Tuning a minibinder against bacterial ribosomal protein bL17

The binder covered a mostly helical surface of bL17, a protein of the large subunit of the bacterial ribosome. On this surface, leucine, phenylalanine and histidine side chains lay among arginines, lysines and acidic residues.

Target sequence: MRHSKKRNKLSRTASHRESLLSNLSKQLIEHERIKTSQAKAKAVKPEVEQLITLAKRGDLHARRQALATLHNDKFIVHKLFDEVAPRYATRPGGYTRIIKLGPRRSDSTEMVYLELV

Starting binder, 70 residues with two helices: GEEEESEEEEERERQEDIESIMIYHYQVFMRKLAEAAEANGGSGEVSPEEAAALKEEYISRLAAALARLQ

Modelled complex:
Amino acid sequence: MRHSKKRNKLSRTASHRESLLSNLSKQLIEHERIKTSQAKAKAVKPEVEQLITLAKRGDLHARRQALATLHNDKFIVHKLFDEVAPRYATRPGGYTRIIKLGPRRSDSTEMVYLELV
Amino acid sequence: GEEEESEEEEERERQEDIESIMIYHYQVFMRKLAEAAEANGGSGEVSPEEAAALKEEYISRLAAALARLQ
């Protein structure tokens, strides 16, 4: 009887989710608009907004914290801190928006644009 | 001893971070110059006025970024 074959699924799934969210965050910061599923957009939106709030501080401690979150991607972190975050210096939050595009034909997944405001 | 070496390593790391920020802003400036040249028909150079404006923006952005490192 072989019914317990998913022994490390939770650990692998959490690692894949963390990596997915980090990659989506980098893509949003780089391209400033991405097309993704509504579920992925809702998951990544608070993370990116927290990164922008962190980047509004601008000091080296904040940059190192963001580097750790973004897996030491120096170009993305410098863009976040020096180009993106200054745009929102006077805005207290709400730096991203989700624009619904409707279900995609292949599997009816709700698709959205996630973009910087 | 080890405290002095740790302080020297932390200072080296800080300088490397500052240098990477400076390199980033120079790369953005060079990219904006290239984009402006493309907008002028690809074969033209950026006018002295456009180049001066881009340089002032680069200097201003770099100065602002370095000032925020407190």
């Amino acid at each position: 009887m072989r019914h317990s074959k998913k022994r490390n699924k939770l650990s692998r799934t959490a690692s894949h989710r963390e990596s997915l969210l980090s990659n989506l965050s980098k893509q949003l910061i780089e391209h400033e608009r991405i097309k993704t599923s509504q579920a992925k957009a809702k998951a990544v939106k608070p993370e990116v907004e927290q990164l922008i709030t962190l980047a509004k501080r601008g000091d080296l401690h904040a940059r190192r914290q963001a580097l750790a979150t973004l897996h030491n991607d120096k170009f993305i972190v410098h863009k976040l801190f020096d180009e993106v975050a200054p745009r929102y210096a006077t805005r207290p939050g709400g730096y991203t928006r989700i624009i619904k595009l409707g279900p995609r034909r292949s599997d009816s997944t709700e698709m959205v644009y996630l973009e910087l405001v | 001893g080890e405290e002095e070496e740790s302080e020297e390593e932390e200072e080296r790391e800080r300088q490397e971070d500052i240098e990477s920020i400076m390199i980033y802003h120079y790369q953005v400036f060079m990219r904006k110059l290239a984009e402006a040249a493309e907008a002028n028909g690809g074969s033209g150079e950026v006018s002295p006025e456009e180049a001066a404006a881009l340089k002032e923006e680069y200097i201003s952005r770099l100065a602002a970024a370095l000032a925020r490192l407190q």

Every structure and effect on binding described here was computed, so each is a plausible guess and not a measurement.

At the start, Arg14 and Asp17 on the binder's first helix rested against target Leu60, and Asp17 formed a salt bridge with target Arg64. Further along, binder Ser20, Tyr24 and His25 hydrogen-bonded to target His78, Glu83 and Asp82, respectively. The second helix contributed Ala65, Arg68 and Leu69. This was the first working design, and each mutant was built on, and compared with, the working design of its time.

1. Grafting glutamate 5 to leucine, isoleucine 21 to methionine and glutamate 50 to glutamine onto the working design loosened its predicted grip. Of the original residues, only Ile21 had steadily touched the target, at Arg63 and His78. The mutant could not be placed reliably, so its contacts offered no explanation, and it was dropped.

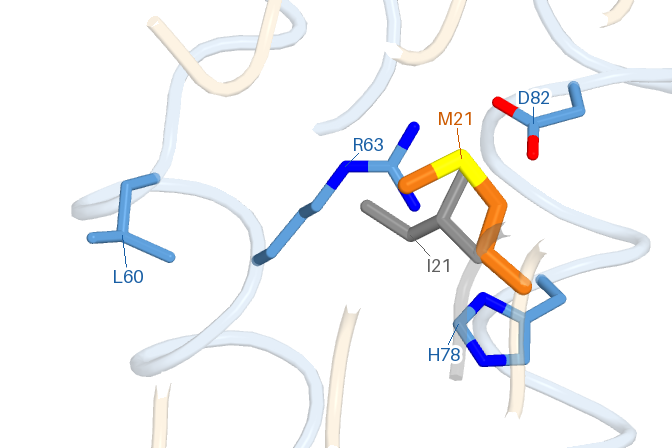
Isoleucine 21 to methionine, with the old side chain gray, the new one orange, and target Leu60, Arg63, His78 and Asp82 blue. The close-ups each come from a single predicted structure, whose polar contacts are dashed; only those that persist from model to model count as bonds in the text.

2. With aspartate 17 to glutamate, isoleucine 21 to methionine and serine 43 to glycine, predicted binding improved. The longer Glu17 kept target Leu60, lay against Arg63 and moved its salt bridge there from Arg64. Met21 only grazed the target, loop position 43 made no lasting contact, and binder Arg14 eased off Leu60. Glutamate's extra reach may have helped, though it was not tested alone. All three substitutions were carried forward.

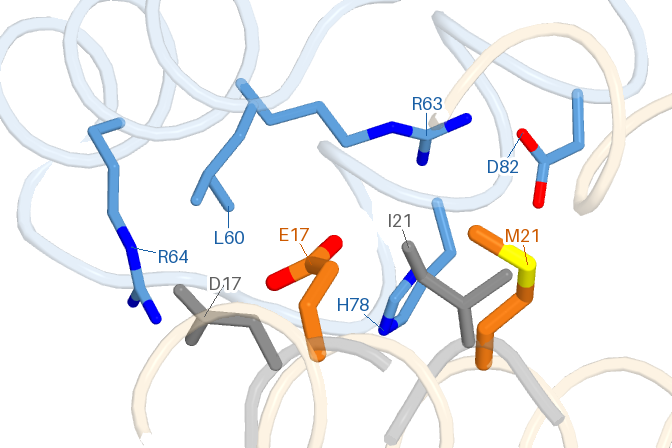
Aspartate 17 to glutamate and isoleucine 21 to methionine, with target Leu60, Arg63, Arg64, His78 and Asp82.

3. The next mutant combined glutamate 16 to aspartate, methionine 21 to histidine and alanine 65 to threonine. Relative to the working design, its predicted affinity was greatly lowered. Glu16 had brushed target Arg64, while Met21 and Ala65 both bordered target Asp82. A polar ring and a branched side chain may have fitted poorly there, but no trustworthy complex emerged to show it. None was kept.

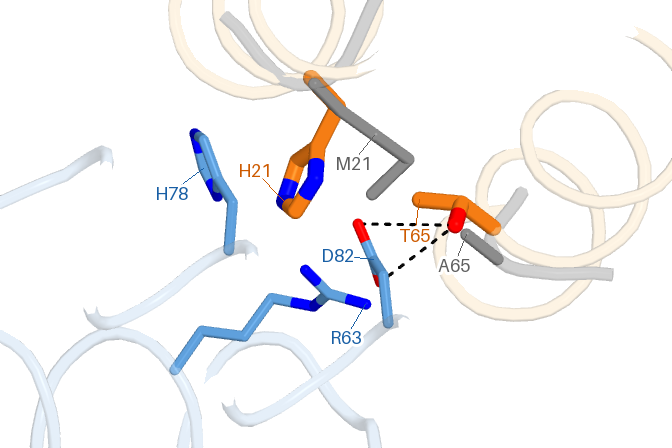
Methionine 21 to histidine and alanine 65 to threonine, with target Arg63, His78 and Asp82.

4. For glutamate 10 to leucine, arginine 14 to serine and arginine 68 to aspartate, the computed verdict was a large loss. Glu10 and Arg14 had skimmed target Leu60, and Arg68 had hydrogen-bonded to the target backbone at Ala55, Lys56 and Phe81. A short, negative aspartate cannot donate such bonds, which was one possible cause. The mutant had no dependable placement and was discarded.

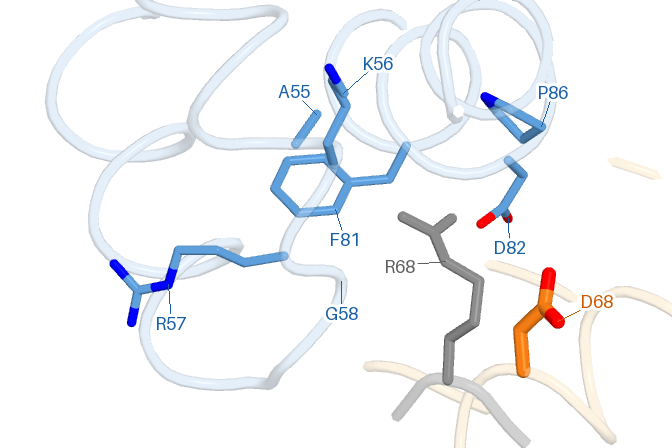
Arginine 68 to aspartate, with target residues including Ala55, Lys56 and Phe81.

5. Introducing glutamate 17 to aspartate and arginine 68 to lysine loosened the modelled grip severely. Both substitutions preserved charge but shortened reach, where Glu17 had paired with target Arg63 and Arg68 had bonded to the target backbone. Without a credible bound structure, the blame could not be divided. The working design stood.

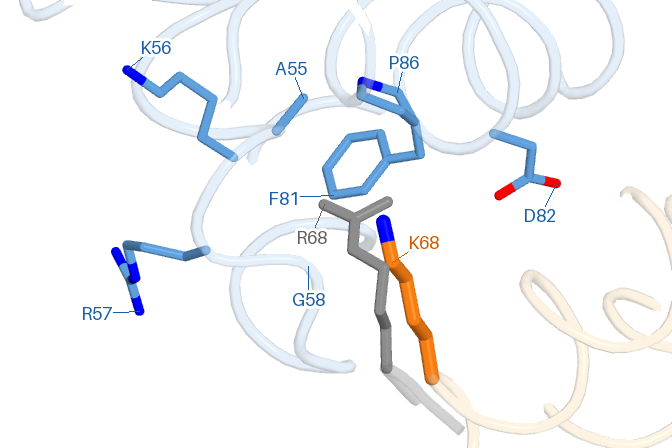
Arginine 68 to lysine, with target residues including Ala55, Lys56, Arg57 and Phe81.

6. With arginine 14 to methionine, glutamate 16 to glutamine and arginine 68 to tryptophan, predicted binding worsened sharply. Arg14 and Glu16 had only light contact with target Leu60 and Arg64, respectively. A rigid tryptophan ring probably could not reproduce the backbone bonds of Arg68, although the mutant's position was too uncertain to tell. It was set aside.

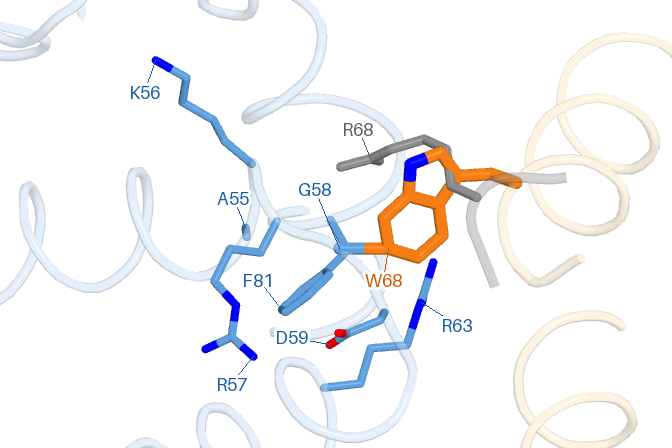
Arginine 68 to tryptophan, with target residues including Ala55, Lys56, Arg63 and Phe81.

7. Another mutant carried glutamate 13 to tyrosine, serine 20 to threonine and histidine 25 to tyrosine. Its expected affinity fell far below that of the working design. Glu13 had been marginal, but Ser20 and His25 had hydrogen-bonded to target His78 and Asp82. Such bonds depend on geometry, and bulkier replacements may have disturbed them. No reliable arrangement was found, and nothing was retained.

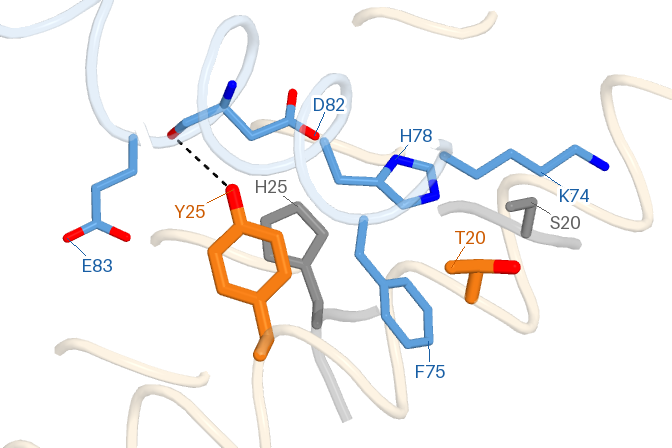
Serine 20 to threonine and histidine 25 to tyrosine, with target Lys74, Phe75, His78, Asp82 and Glu83.

8. For glutamate 2 to leucine and glutamate 13 to phenylalanine, the predicted verdict was a gain. Where Glu13 on the first helix had hardly reached the target, Phe13 settled against Leu60, Arg64 and Leu67. Leucines and the hydrocarbon stem of an arginine offer a greasy surface, which plausibly suited the ring. Leu2 made no stable contact. Meanwhile, binder Glu10 and Arg14 closed on target Leu60, and Glu17 left Leu60 and Arg63 for a salt bridge with target Lys74. Both substitutions joined the working design.

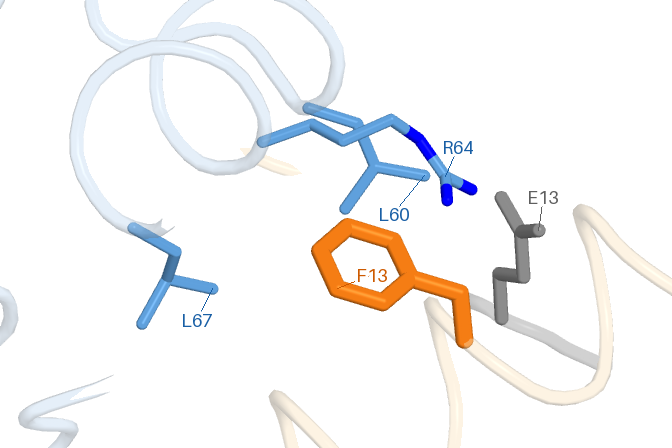
Glutamate 13 to phenylalanine, with target Leu60, Arg64 and Leu67.

9. Grafting glutamate 3 to proline onto the working design weakened its predicted hold. Neither residue at this position in the N-terminal loop engaged the target, but binder Glu10 lost its packing against target Leu60. Proline restricts the backbone, so the effect may have been indirect. This mutant was not kept.

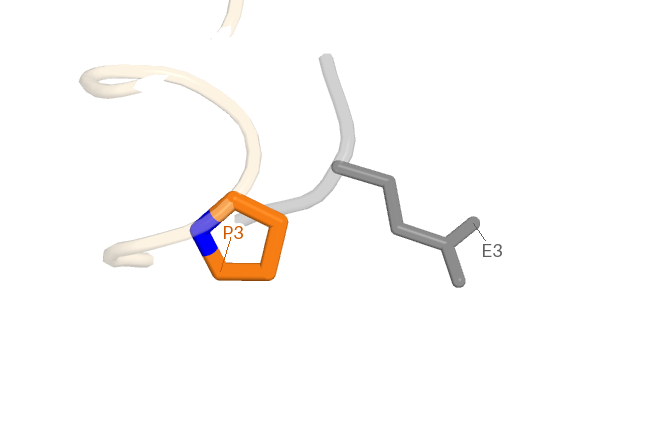
Glutamate 3 to proline, with no target residue near enough to be drawn.

10. With glutamate 3 to proline, glutamate 5 to leucine and arginine 68 to lysine together, modelled binding improved. The previously unengaged N-terminal loop now met the target: Pro3 made a backbone hydrogen bond to Arg64, Leu5 leaned on the same arginine, and Leu2 covered Arg64 and Gln65. Lys68 exchanged the arginine's bonds to target Ala55 and Phe81 for a bond to the Arg57 backbone and contact with Gly58. Each substitution had appeared in a losing mutant, so context evidently mattered; perhaps proline and leucine jointly let the loop lie down. All three were adopted.

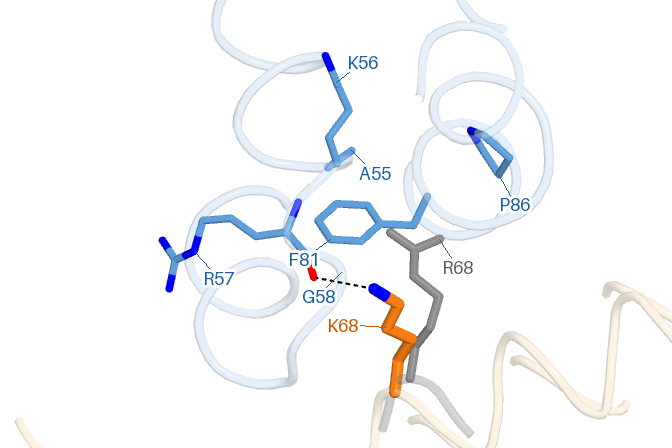
Arginine 68 to lysine, with target residues including Ala55, Arg57, Gly58 and Phe81.

11. Next came glutamate 17 to methionine. Relative to the working design, predicted affinity was raised. The salt bridge to target Lys74 gave way to packing against Leu60, Arg63 and Leu67, and binder Ser20 picked up contact with Lys74. A flexible, nonpolar side chain apparently did more by joining Phe13 over the target's leucines than glutamate had done by pairing charges. Met17 was carried forward.

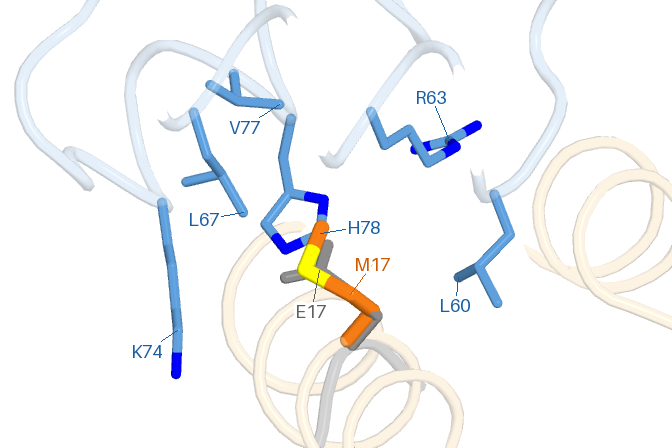
Glutamate 17 to methionine, with target residues including Leu60, Arg63, Leu67 and Lys74.

12. For glutamate 10 to glutamine, the computed verdict was neutral. Glu10 had rested on target Leu60, whereas the similarly sized, uncharged glutamine only brushed it. Neither the charge nor the closeness of this contact seemed to matter much. The working design kept Glu10.

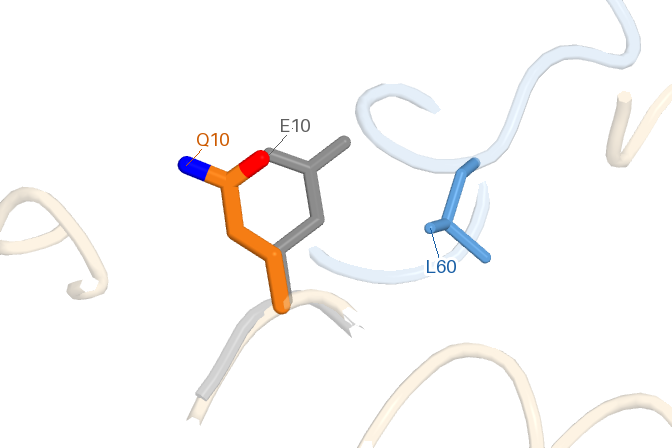
Glutamate 10 to glutamine, with target Leu60.

13. Adding leucine 2 to phenylalanine, serine 20 to methionine and arginine 61 to lysine greatly loosened the predicted grip. Phe2 covered the same target residues as Leu2, namely Arg64, Gln65 and Ala68, and Lys61 gave up faint contacts with Asp82 and Glu83. Met20 lay against target Lys74 and His78 but lacked serine's hydrogen bond to the histidine. Binder Met21 also lost its backbone bond to His78, and Met17 shifted from target Arg63 toward Lys74. Disruption around His78 was a plausible but unproven cause, and the mutant was rejected.

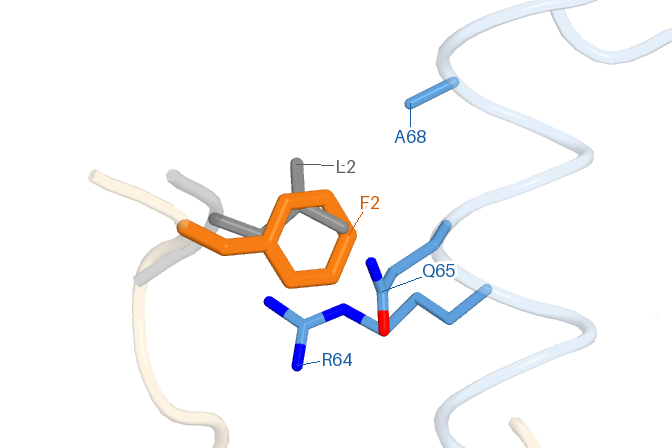
Leucine 2 to phenylalanine, with target Arg64, Gln65 and Ala68.

14. With phenylalanine 13 to glutamate, a return to the starting residue, predicted binding worsened. Glu13 formed a salt bridge with target Arg64, but the ring's packing across Leu60, Arg64 and Leu67 vanished. Binder Leu69 also lost target Arg63, and Ser20 shifted its packing from Lys74 to His78. As at position 17, covering nonpolar surface appeared to be worth more than an ion pair. Phe13 stayed.

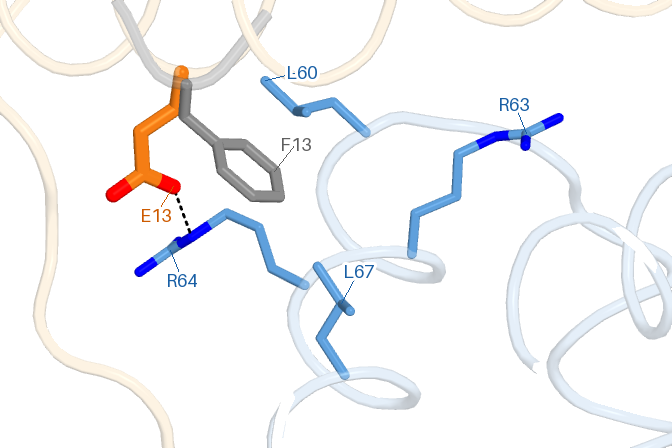
Phenylalanine 13 to glutamate, with target Leu60, Arg63, Arg64 and Leu67.

15. The following mutant changed phenylalanine 13 to tyrosine. Its expected affinity was neither clearly raised nor lowered. Tyr13 preserved the ring's packing and added hydrogen bonds to the target backbone at Leu60 and Arg64, while binder Glu10 slipped off Leu60. The ring seemed to be what counted, and the new bonds may merely have repaid the cost of taking a hydroxyl out of water. Phenylalanine was retained.

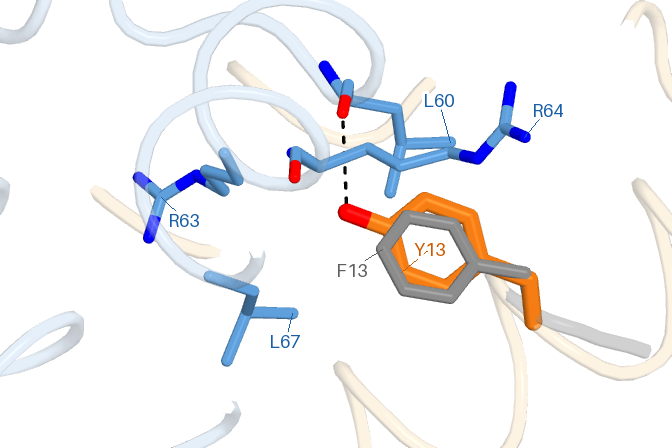
Phenylalanine 13 to tyrosine, with target Leu60, Arg63, Arg64 and Leu67.

16. For leucine 5 to methionine, arginine 14 to leucine and glutamate 16 to lysine, the predicted verdict was a loss. Met5 and Leu14 kept their predecessors' contacts with target Arg64 and Leu60, respectively. Lys16 lost a glancing contact with target Lys74, and binder Glu10 no longer rested on Leu60. Repulsion between the lysines was conceivable, but these small changes did not clearly explain the result. None was carried forward.

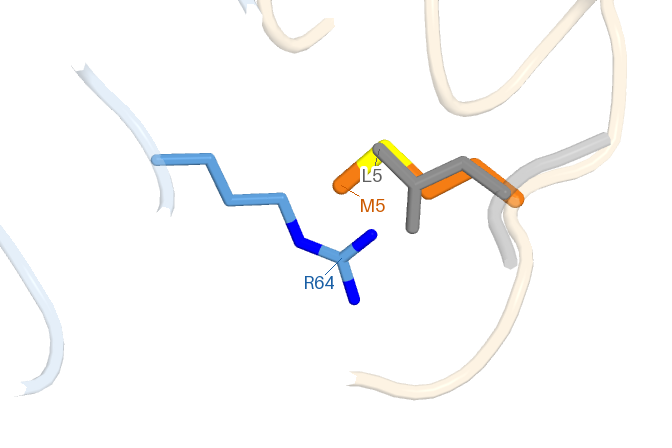
Leucine 5 to methionine, with target Arg64.

17. Grafting arginine 61 to lysine onto the working design left its predicted grip essentially unchanged. Arg61, on the second helix, had only skimmed target Asp82 and Glu83, and lysine made no persistent contact. This suggested that the large loss in mutant 13 involved position 2, position 20 or both. Arg61 remained.

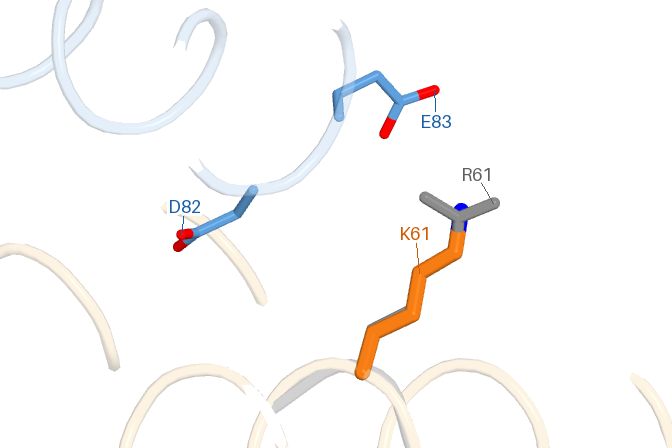
Arginine 61 to lysine, with target Asp82 and Glu83.

The best design overall was mutant 11, which had a confidently modelled interface and was predicted to bind far better than the start. It differed from the start by Leu2, Pro3, Leu5, Phe13, Met17, Met21, Gly43 and Lys68.

Final sequence: GLPELSEEEEERFRQEMIESMMIYHYQVFMRKLAEAAEANGGGGEVSPEEAAALKEEYISRLAAALAKLQ

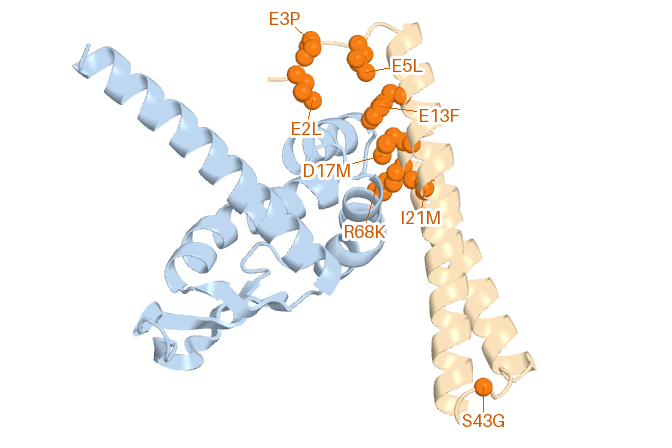
The whole final complex, with the target pale blue, the binder pale orange and the side chains that differ from the start as orange spheres.

The predictions most clearly favored nonpolar cover over target Leu60 and Leu67 and the neighbouring Arg63 and Arg64. That meant an aromatic ring, phenylalanine or tyrosine, at binder position 13 and methionine at 17. They also favored a design whose Leu2, Pro3 and Leu5 gathered around target Arg64, although proline was unfavorable when added alone.

At the polar end of the site, the favored designs kept binder Ser20, Tyr24 and His25 hydrogen-bonded to target His78, Glu83 and Asp82, with Met21 beside His78. On the second helix they kept a small Ala65, a long positive side chain at 68 and a nonpolar Leu69. None of these positions was varied alone, so the evidence for them was weaker.

The predictions disfavored glutamate at 13 or 17, even when it formed a salt bridge. Less certainly, they argued against bulkier residues at 20, 25 or 65, histidine at 21, and aspartate or tryptophan at 68.